# Reading the interface between a nanobody and FRMPD2

The target was a portion of human FERM and PDZ domain-containing protein 2 (FRMPD2).

Target sequence: RDLCVVLLNGQHLEVKCDVESTVGAVFNAVTSFANLEELTYFGLAYMKSKEFFFLDSETRLCKIAPEGWREQPQKTSMNTFTLFLRIKFFVSHYGLLQHSLTRHQFYLQLRKDILEERLYCNEEILLQLGVLALQAEFGNYPKEQVESKPYFHVEDYIPASLIERMTALRVQVEVSEMHRLSSALWGEDAELKFLRVTQQLPEYGVLVHQVFSEKRRPEEEMALGICAKGVIVYEVKNNSRIAMLRFQWRETGKISTYQKKFTITSSVTGKKHTFVTDSAKTSKYLLDLCSAQHGFNAQMG

Starting nanobody: EVQLVESGGGLVQPGGSLTLSCAASGFTFSDYALAWYRQAPGKKRELVAGITSGGSTVYMDSVKGRFTISRDNAKNSVYLQMNSLRAEDTAVYYCAKEFGYDYLTGEYYFDYWGQGTLVTVSS

Folding the sequences together gives this model.
């Protein structure tokens, strides 16, 4: 049977596997194909409602495959099985990554997360990151460029929401001028500066998942941000999230689950904070994700 | 409602064997770790053995090599095979389900005990 793995460079890789194969077997095949050596930061995930859910290596593919995948050899939209190679664990500084290919993968995911608005930052930083990505691909400003003539597609470097607010023309002019005034920078050096800027963002390395208030009004949307440093609780309104609480791991006494409920107990105050998820499976996943991120944080010291 | 029902306890002589069983219901059994705890009269409840959802096991030092924990996800059951029993193994044995993670100890912790099953090892 075949499944599709989407790589961070956008490549779709077809992987041949048995119906009894595990996620780990696919991960090994994909990372070998991509020549990745620093594997501990990466995982395979499926996408559900615009969120990525990482899979355990022991999980059998048949437990997560779409209906009909086992029985039908020909690929259709109904039986297409797609997984994503994503970064699960984000280092605090890109200098901790030993190989340039690993740093390139971090750059690719962070750039994609900026463009797809999974990672937020202010307008000035968005423009700076767009210029750095442009420099990474094309190097210095074209010397014989006509000032008003575009040489890049703004949507490839700047998120759609900023383009809508500023207009495409203004974005093109601003990015071009910033590019023209920038110091000589290209390729990996531009990518490293991109990484330097993004690793300073408050939401760098934060895995965000939708949850709901335990209150009687379940329409009140919230989110949990889970990262190496701890857990962030967000209130969500109008596609915007505002951090309400932050728990560093040392301030987190216990996390527990019961059915759809996920509860954080503060070790400082003893106060319990309970959230509702869409299923018991999601509550368990969030608990395990917290445990994994805590373990990663301890390793980085 | 989460339910855990222990069985298989009894009176056995030193060096003998018993198999404890725990039938579980009210949750997706295959997604959670299970454990056996025991409590002797006048002593604290202690972890005997644990098994993760993936099948990895842990044992307290005094039972390593003598006890084996296993699970059958099709039957929603966890088992404790106890061999080479000693007088100090006399206790009430409890089945437990993963409940959460304790960041002070750095370990998953368990809850949802039943009434337990008594194991008595005496000559």

The site centred on a target strand running from Gly253 to Tyr258 and a helical stretch from Ala280 to His294, with Trp249, Thr252, Glu58 and Lys63 also taking part. Residues are numbered sequentially along each chain, not by an antibody scheme, and CDR1 to CDR3 are the nanobody's recognition loops.

Every structure, and every verdict on whether a mutation helped, hurt or left binding alone, came from computation rather than measurement. Each mutant was built from and compared with the incumbent, the best design so far. The starting nanobody had no reliably predicted placement on the target.

## 1. Tyr103 to Ile

Changing Tyr103 to Ile in CDR3 put the mutant far ahead in the prediction, and it became the incumbent. The nanobody now had a defined placement, with Ile103 nestled against the target's Trp249, Thr252, Gly253 and His294 and its backbone hydrogen-bonded to that of Gly253. A compact, branched hydrocarbon probably suited this spot better than tyrosine's long, hydroxyl-tipped ring.

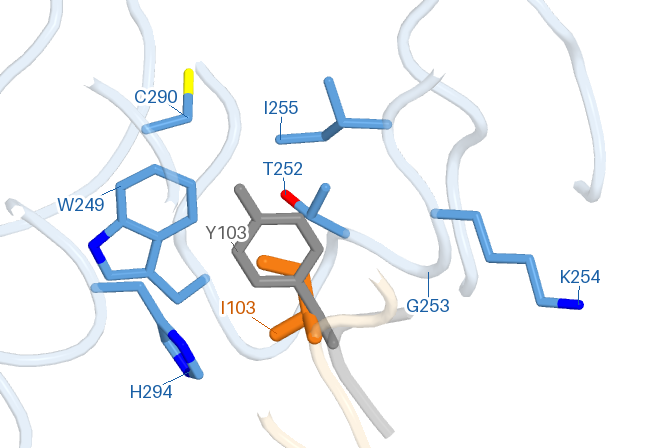
Tyr103 (gray) to Ile (orange), with target residues including Trp249, Thr252, Gly253 and His294 in blue. Throughout, dashed lines are the polar contacts of just the one model drawn; the text goes by what most predictions agree on, which may be fewer bonds.

## 2. Ser30 to Asp, Ile103 to Ser, Glu107 to Thr

With Ser30 to Asp in CDR1, plus Ile103 to Ser and Glu107 to Thr in CDR3, the mutant ranked lower and was dropped. The nanobody sat differently: Ser103 left the target's Trp249 patch to hydrogen-bond with the Thr257 backbone and lie against Tyr258. Position 30 lost a faint contact with target Lys63, while 107 had no lasting contact either way. Losing the hydrophobic anchor was a plausible cause, though it was not isolated.

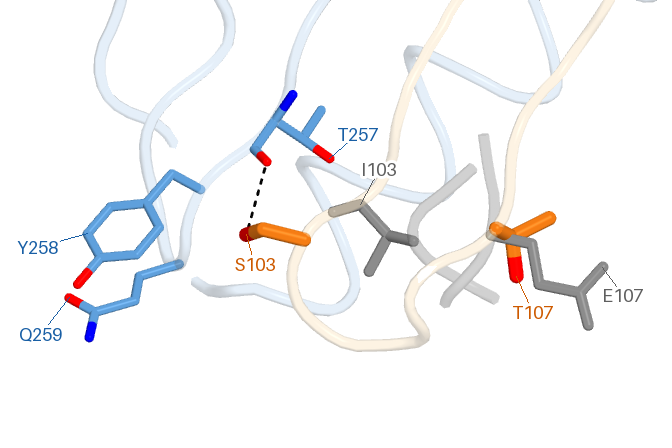
Ile103 to Ser and Glu107 to Thr, with the old binder overlaid on the new pose and target Thr257, Tyr258 and Gln259 drawn.

## 3. Gly50 to Ala, Phe99 to Thr

Gly50 to Ala in CDR2 and Phe99 to Thr in CDR3 together ranked higher, and both were carried forward. Thr99 gave up phenylalanine's packing against target Ser256 but kept the main-chain hydrogen bond to Thr257. Position 50 did not engage the target before or after. Threonine's preference for extended backbones may have helped, or alanine may have stiffened the nanobody; the contacts alone did not explain the gain.

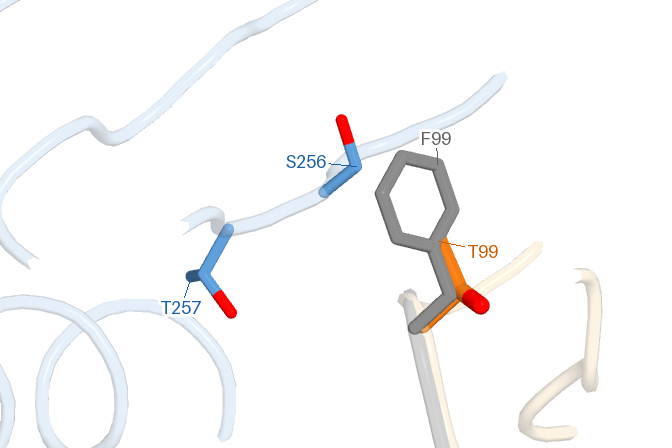
Phe99 to Thr beside target Ser256 and Thr257.

## 4. Ser53 to His, Ile103 to Val

A mutant combining Ser53 to His in CDR2 with Ile103 to Val ranked about level, so the incumbent stayed. His53 formed a new hydrogen bond to target Glu58. Val103 preserved isoleucine's contacts and added target Ile255, while the nanobody's Tyr101 gained packing against target Leu287. Extra contacts thus did not guarantee better predicted binding.

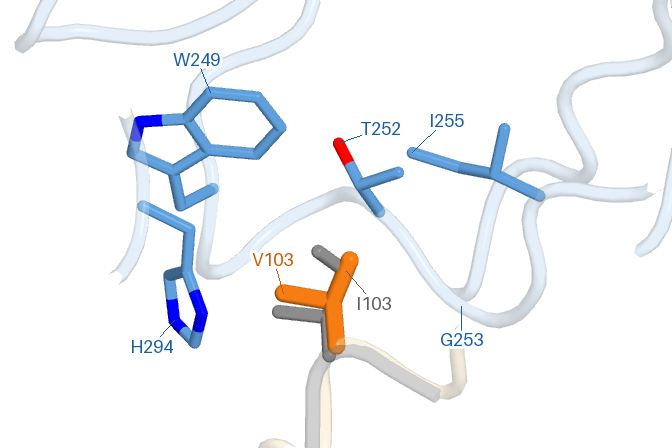
Ile103 to Val among target Trp249, Thr252, Gly253, Ile255 and His294.

## 5. Ala50 to Gly, Thr99 to Phe, Ile103 to Ser

The combination of Ala50 to Gly, Thr99 to Phe and Ile103 to Ser came out far behind in the prediction and was discarded. CDR3 shifted along the target strand. Phe99 moved onto the target's Trp249, Ile255, Cys290, Ser291 and His294, while Ser103 took over the backbone pairing with target Thr257. Position 50 remained uninvolved. Both Ser103 mutants had changed pose, suggesting that serine was too small and polar to hold the loop in register.

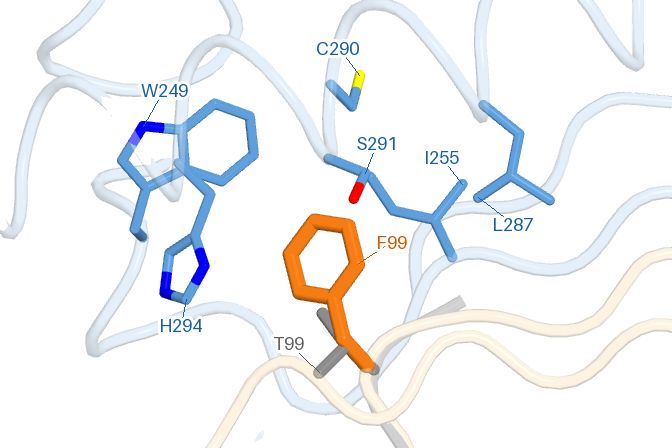
Thr99 to Phe, with the old binder overlaid on the new pose, near target Trp249, Ile255, Leu287, Cys290, Ser291 and His294.

## 6. Ile103 to Val

On its own, Ile103 to Val left the ranking essentially unchanged and was not adopted. Valine again covered the target's Trp249 patch, reached Ile255 and kept the backbone bond to Gly253. Elsewhere, the nanobody's Tyr101 met target Leu287, and its Tyr112 lost target Tyr258. The patch appeared to accept either branched hydrophobic residue.

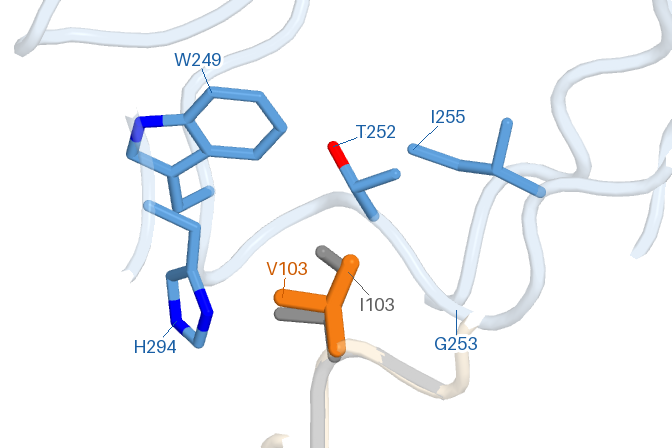
Ile103 to Val against target Trp249, Thr252, Gly253, Ile255 and His294.

## 7. Ala50 to Gly, Thr99 to Phe, Glu107 to Thr

Ala50 to Gly, Thr99 to Phe and Glu107 to Thr gave a mutant that ranked lower, leaving the incumbent in place. Phe99 rested against target Ser256 and retained the Thr257 backbone bond, and nanobody Tyr101 picked up target Leu287. Neither 50 nor 107 made a persistent contact. The result was consistent with mutant 3 in favoring Ala50 and Thr99 as a pair, although the mutation at 107 could also have contributed.

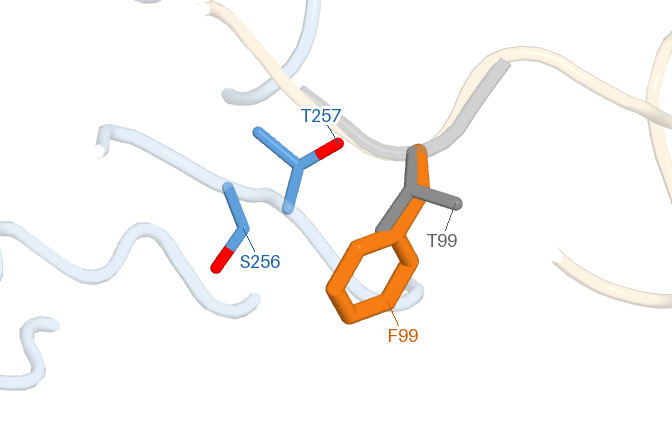
Thr99 to Phe beside target Ser256 and Thr257.

## 8. Ser53 to His, Phe110 to Tyr

Pairing Ser53 to His with Phe110 to Tyr in CDR3 produced a near tie, and neither was kept. Unlike serine, His53 touched and hydrogen-bonded to target Asp56, and the nanobody's Thr52 and Gly54 gained hydrogen bonds to target Glu58. Position 110 stayed out of the interface. Meanwhile, nanobody Asp31 lost its salt bridge to target Lys281, perhaps cancelling the gains in CDR2.

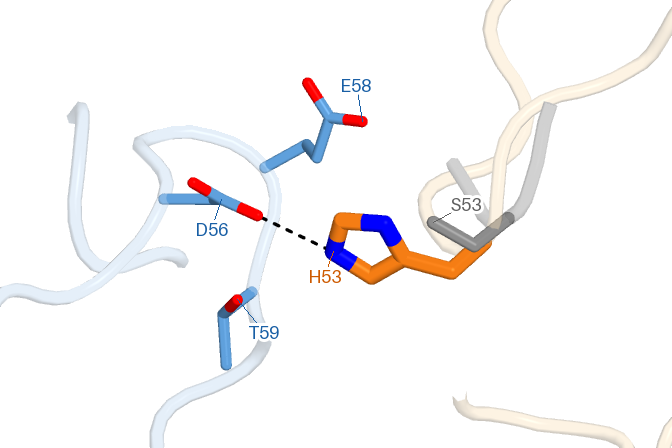
Ser53 to His near target Asp56, Glu58 and Thr59.

## 9. Ser30 to Asp

The single mutation Ser30 to Asp ranked slightly higher and entered the incumbent. Neither residue held a stable contact with the target. However, the nanobody's Val2 now leaned on target Tyr258, and its Tyr32 hydrogen-bonded to target Thr257. The small benefit was presumably indirect.

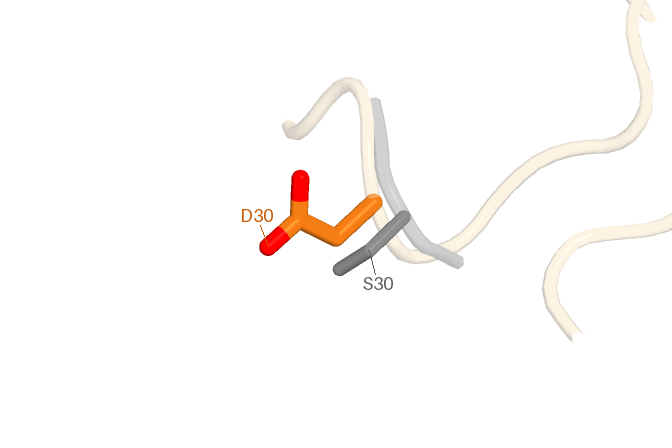
Ser30 to Asp, with no target residue near enough to draw.

## 10. Glu98 to Arg, Gly100 to Trp, Tyr101 to Thr, Ile103 to Asn, Tyr112 to Leu

Rewriting CDR3 with Glu98 to Arg, Gly100 to Trp, Tyr101 to Thr, Ile103 to Asn and Tyr112 to Leu left the mutant far behind in the prediction. It could not be placed with confidence and was dropped.

The incumbent showed what had been at stake. Its Glu98 formed a salt bridge with target Lys284, and its Gly100 grazed target Ile255, Ser256 and Leu287. Its Tyr101 paired with the target's Ile255 backbone, lay against Ser291 and His294, and hydrogen-bonded to the latter. Its Ile103 and Tyr112 covered the target's Trp249 patch and Tyr258, respectively. Charge reversal, crowding or lost packing could each have been responsible.

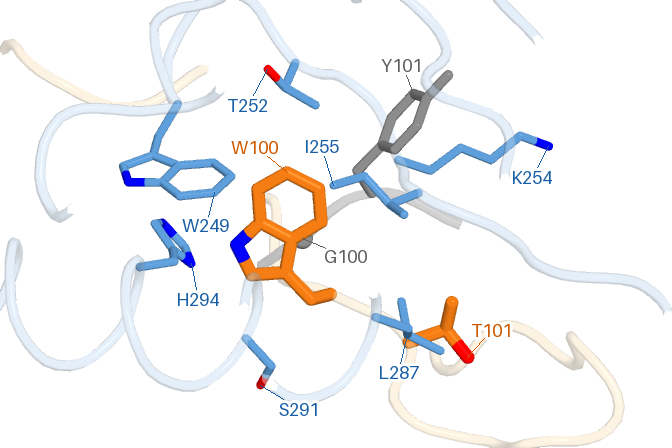
Gly100 to Trp and Tyr101 to Thr, with the old binder overlaid on the new pose, near target residues including Ile255, Leu287, Ser291 and His294.

## 11. Thr28 to Asp, Asp30 to Ser, Ala33 to Arg, Leu104 to Glu, Glu107 to Thr

This mutant carried Thr28 to Asp, Asp30 to Ser and Ala33 to Arg in CDR1, with Leu104 to Glu and Glu107 to Thr in CDR3. It came out slightly ahead in the prediction and became the incumbent.

Where alanine had found no partner, Arg33 formed a salt bridge with target Asp288, although it also approached the like-charged Lys284. Nanobody Asp31 gained a salt bridge to target Lys63, which Ser30 brushed, but the Val2 and Tyr32 contacts acquired in mutant 9 disappeared. Positions 28 and 104 still only skimmed target Lys281 and Gly253, respectively, and 107 remained unengaged. Better charge pairing may have outweighed the losses, but no single mutation could be credited.

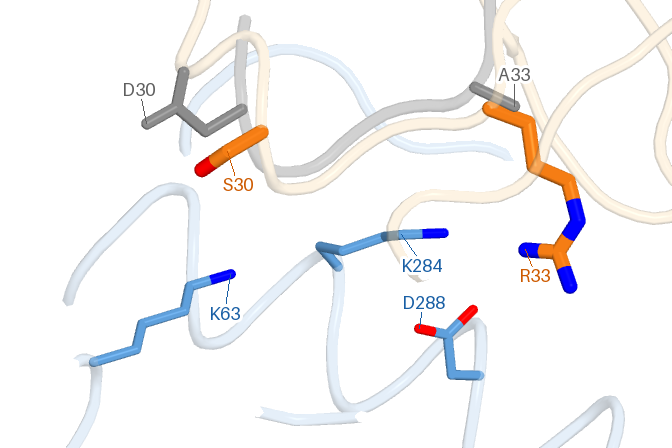
Ala33 to Arg and Asp30 to Ser with target Lys63, Lys284 and Asp288.

## 12. Glu98 to Trp, Thr99 to Tyr, Tyr109 to Phe

After Glu98 to Trp, Thr99 to Tyr and Tyr109 to Phe, all in CDR3, the design ranked far lower and was set aside. No dependable placement remained. Previously, these positions had supplied the salt bridge to target Lys284, the backbone bond to Thr257 and packing against Lys254, respectively. Both mutants that replaced Glu98 lost their placement, hinting that its charge mattered, but both also added bulk next to the target strand.

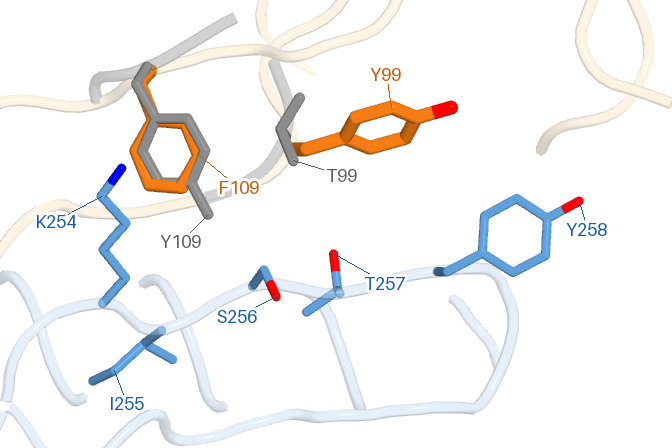
Thr99 to Tyr and Tyr109 to Phe along target residues Lys254 to Tyr258.

## 13. Asp28 to Thr, Ala50 to Tyr, Ile103 to Val

The ranking hardly moved with Asp28 to Thr, Ala50 to Tyr and Ile103 to Val, so the incumbent was retained. Position 28 lost its glancing contact with target Lys281, and even tyrosine found no steady partner from position 50. Val103 again reproduced isoleucine's contacts and added target Ile255. Positions 28 and 50 seemed to tolerate these replacements.

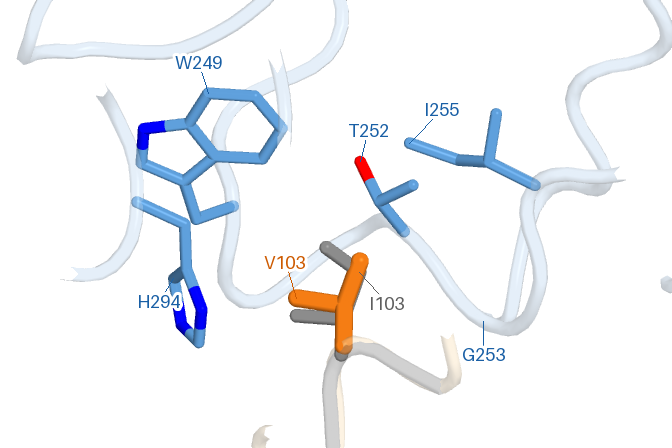
Ile103 to Val with target Trp249, Thr252, Gly253, Ile255 and His294.

## 14. Gly55 to Arg

Gly55 to Arg in CDR2 came out roughly even in the prediction and was not carried forward. Neither residue engaged the target consistently, which probably explained why added size and charge mattered so little.

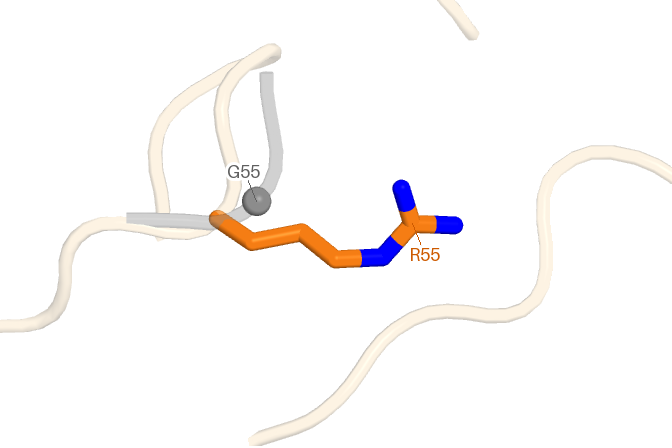
Gly55 to Arg, with no target residue close enough to show.

## What the target asked of a binder

Mutant 11 was the best design overall, ranking far higher than the start with a confidently predicted interface. It differed from the start by carrying Asp28, Arg33, Ala50, Thr99, Ile103, Glu104 and Thr107.

Final nanobody: EVQLVESGGGLVQPGGSLTLSCAASGFDFSDYRLAWYRQAPGKKRELVAAITSGGSTVYMDSVKGRFTISRDNAKNSVYLQMNSLRAEDTAVYYCAKETGYDIETGTYYFDYWGQGTLVTVSS

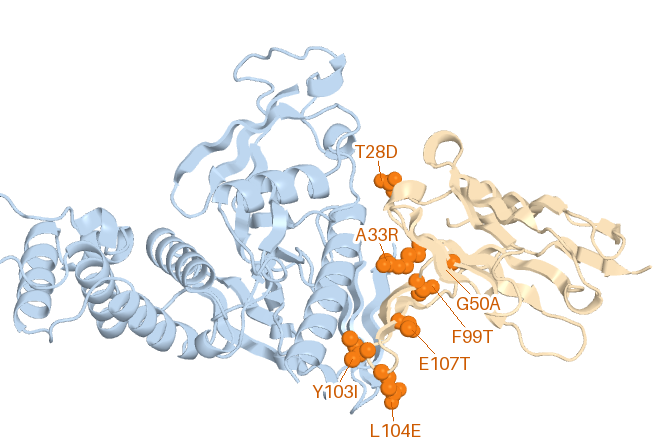
The final complex, with the target pale blue, the binder pale orange and side chains that differ from the start as orange spheres.

The predictions favored a CDR3 lying along the target strand, with Thr99, Tyr101 and Ile103 bonded to the backbones of target Thr257, Ile255 and Gly253. The clearest preference was for a branched hydrophobic residue, isoleucine or valine, at 103. Tyrosines supplied further packing: 101 and 108 against the target helix around Leu287 and Ser291, 109 against target Lys254, and 112 against target Tyr258.

Complementary charges completed the modelled interface, with nanobody Asp31 facing target Lys63 and Lys281, Glu98 facing target Lys284, and Arg33 facing target Asp288. Extra CDR2 hydrogen bonds brought no clear advantage. The predictions favored avoiding tyrosine or small polar residues at 103, the Gly50 and Phe99 pair, and combinations that removed the acid at 98 while crowding the strand with large aromatic side chains.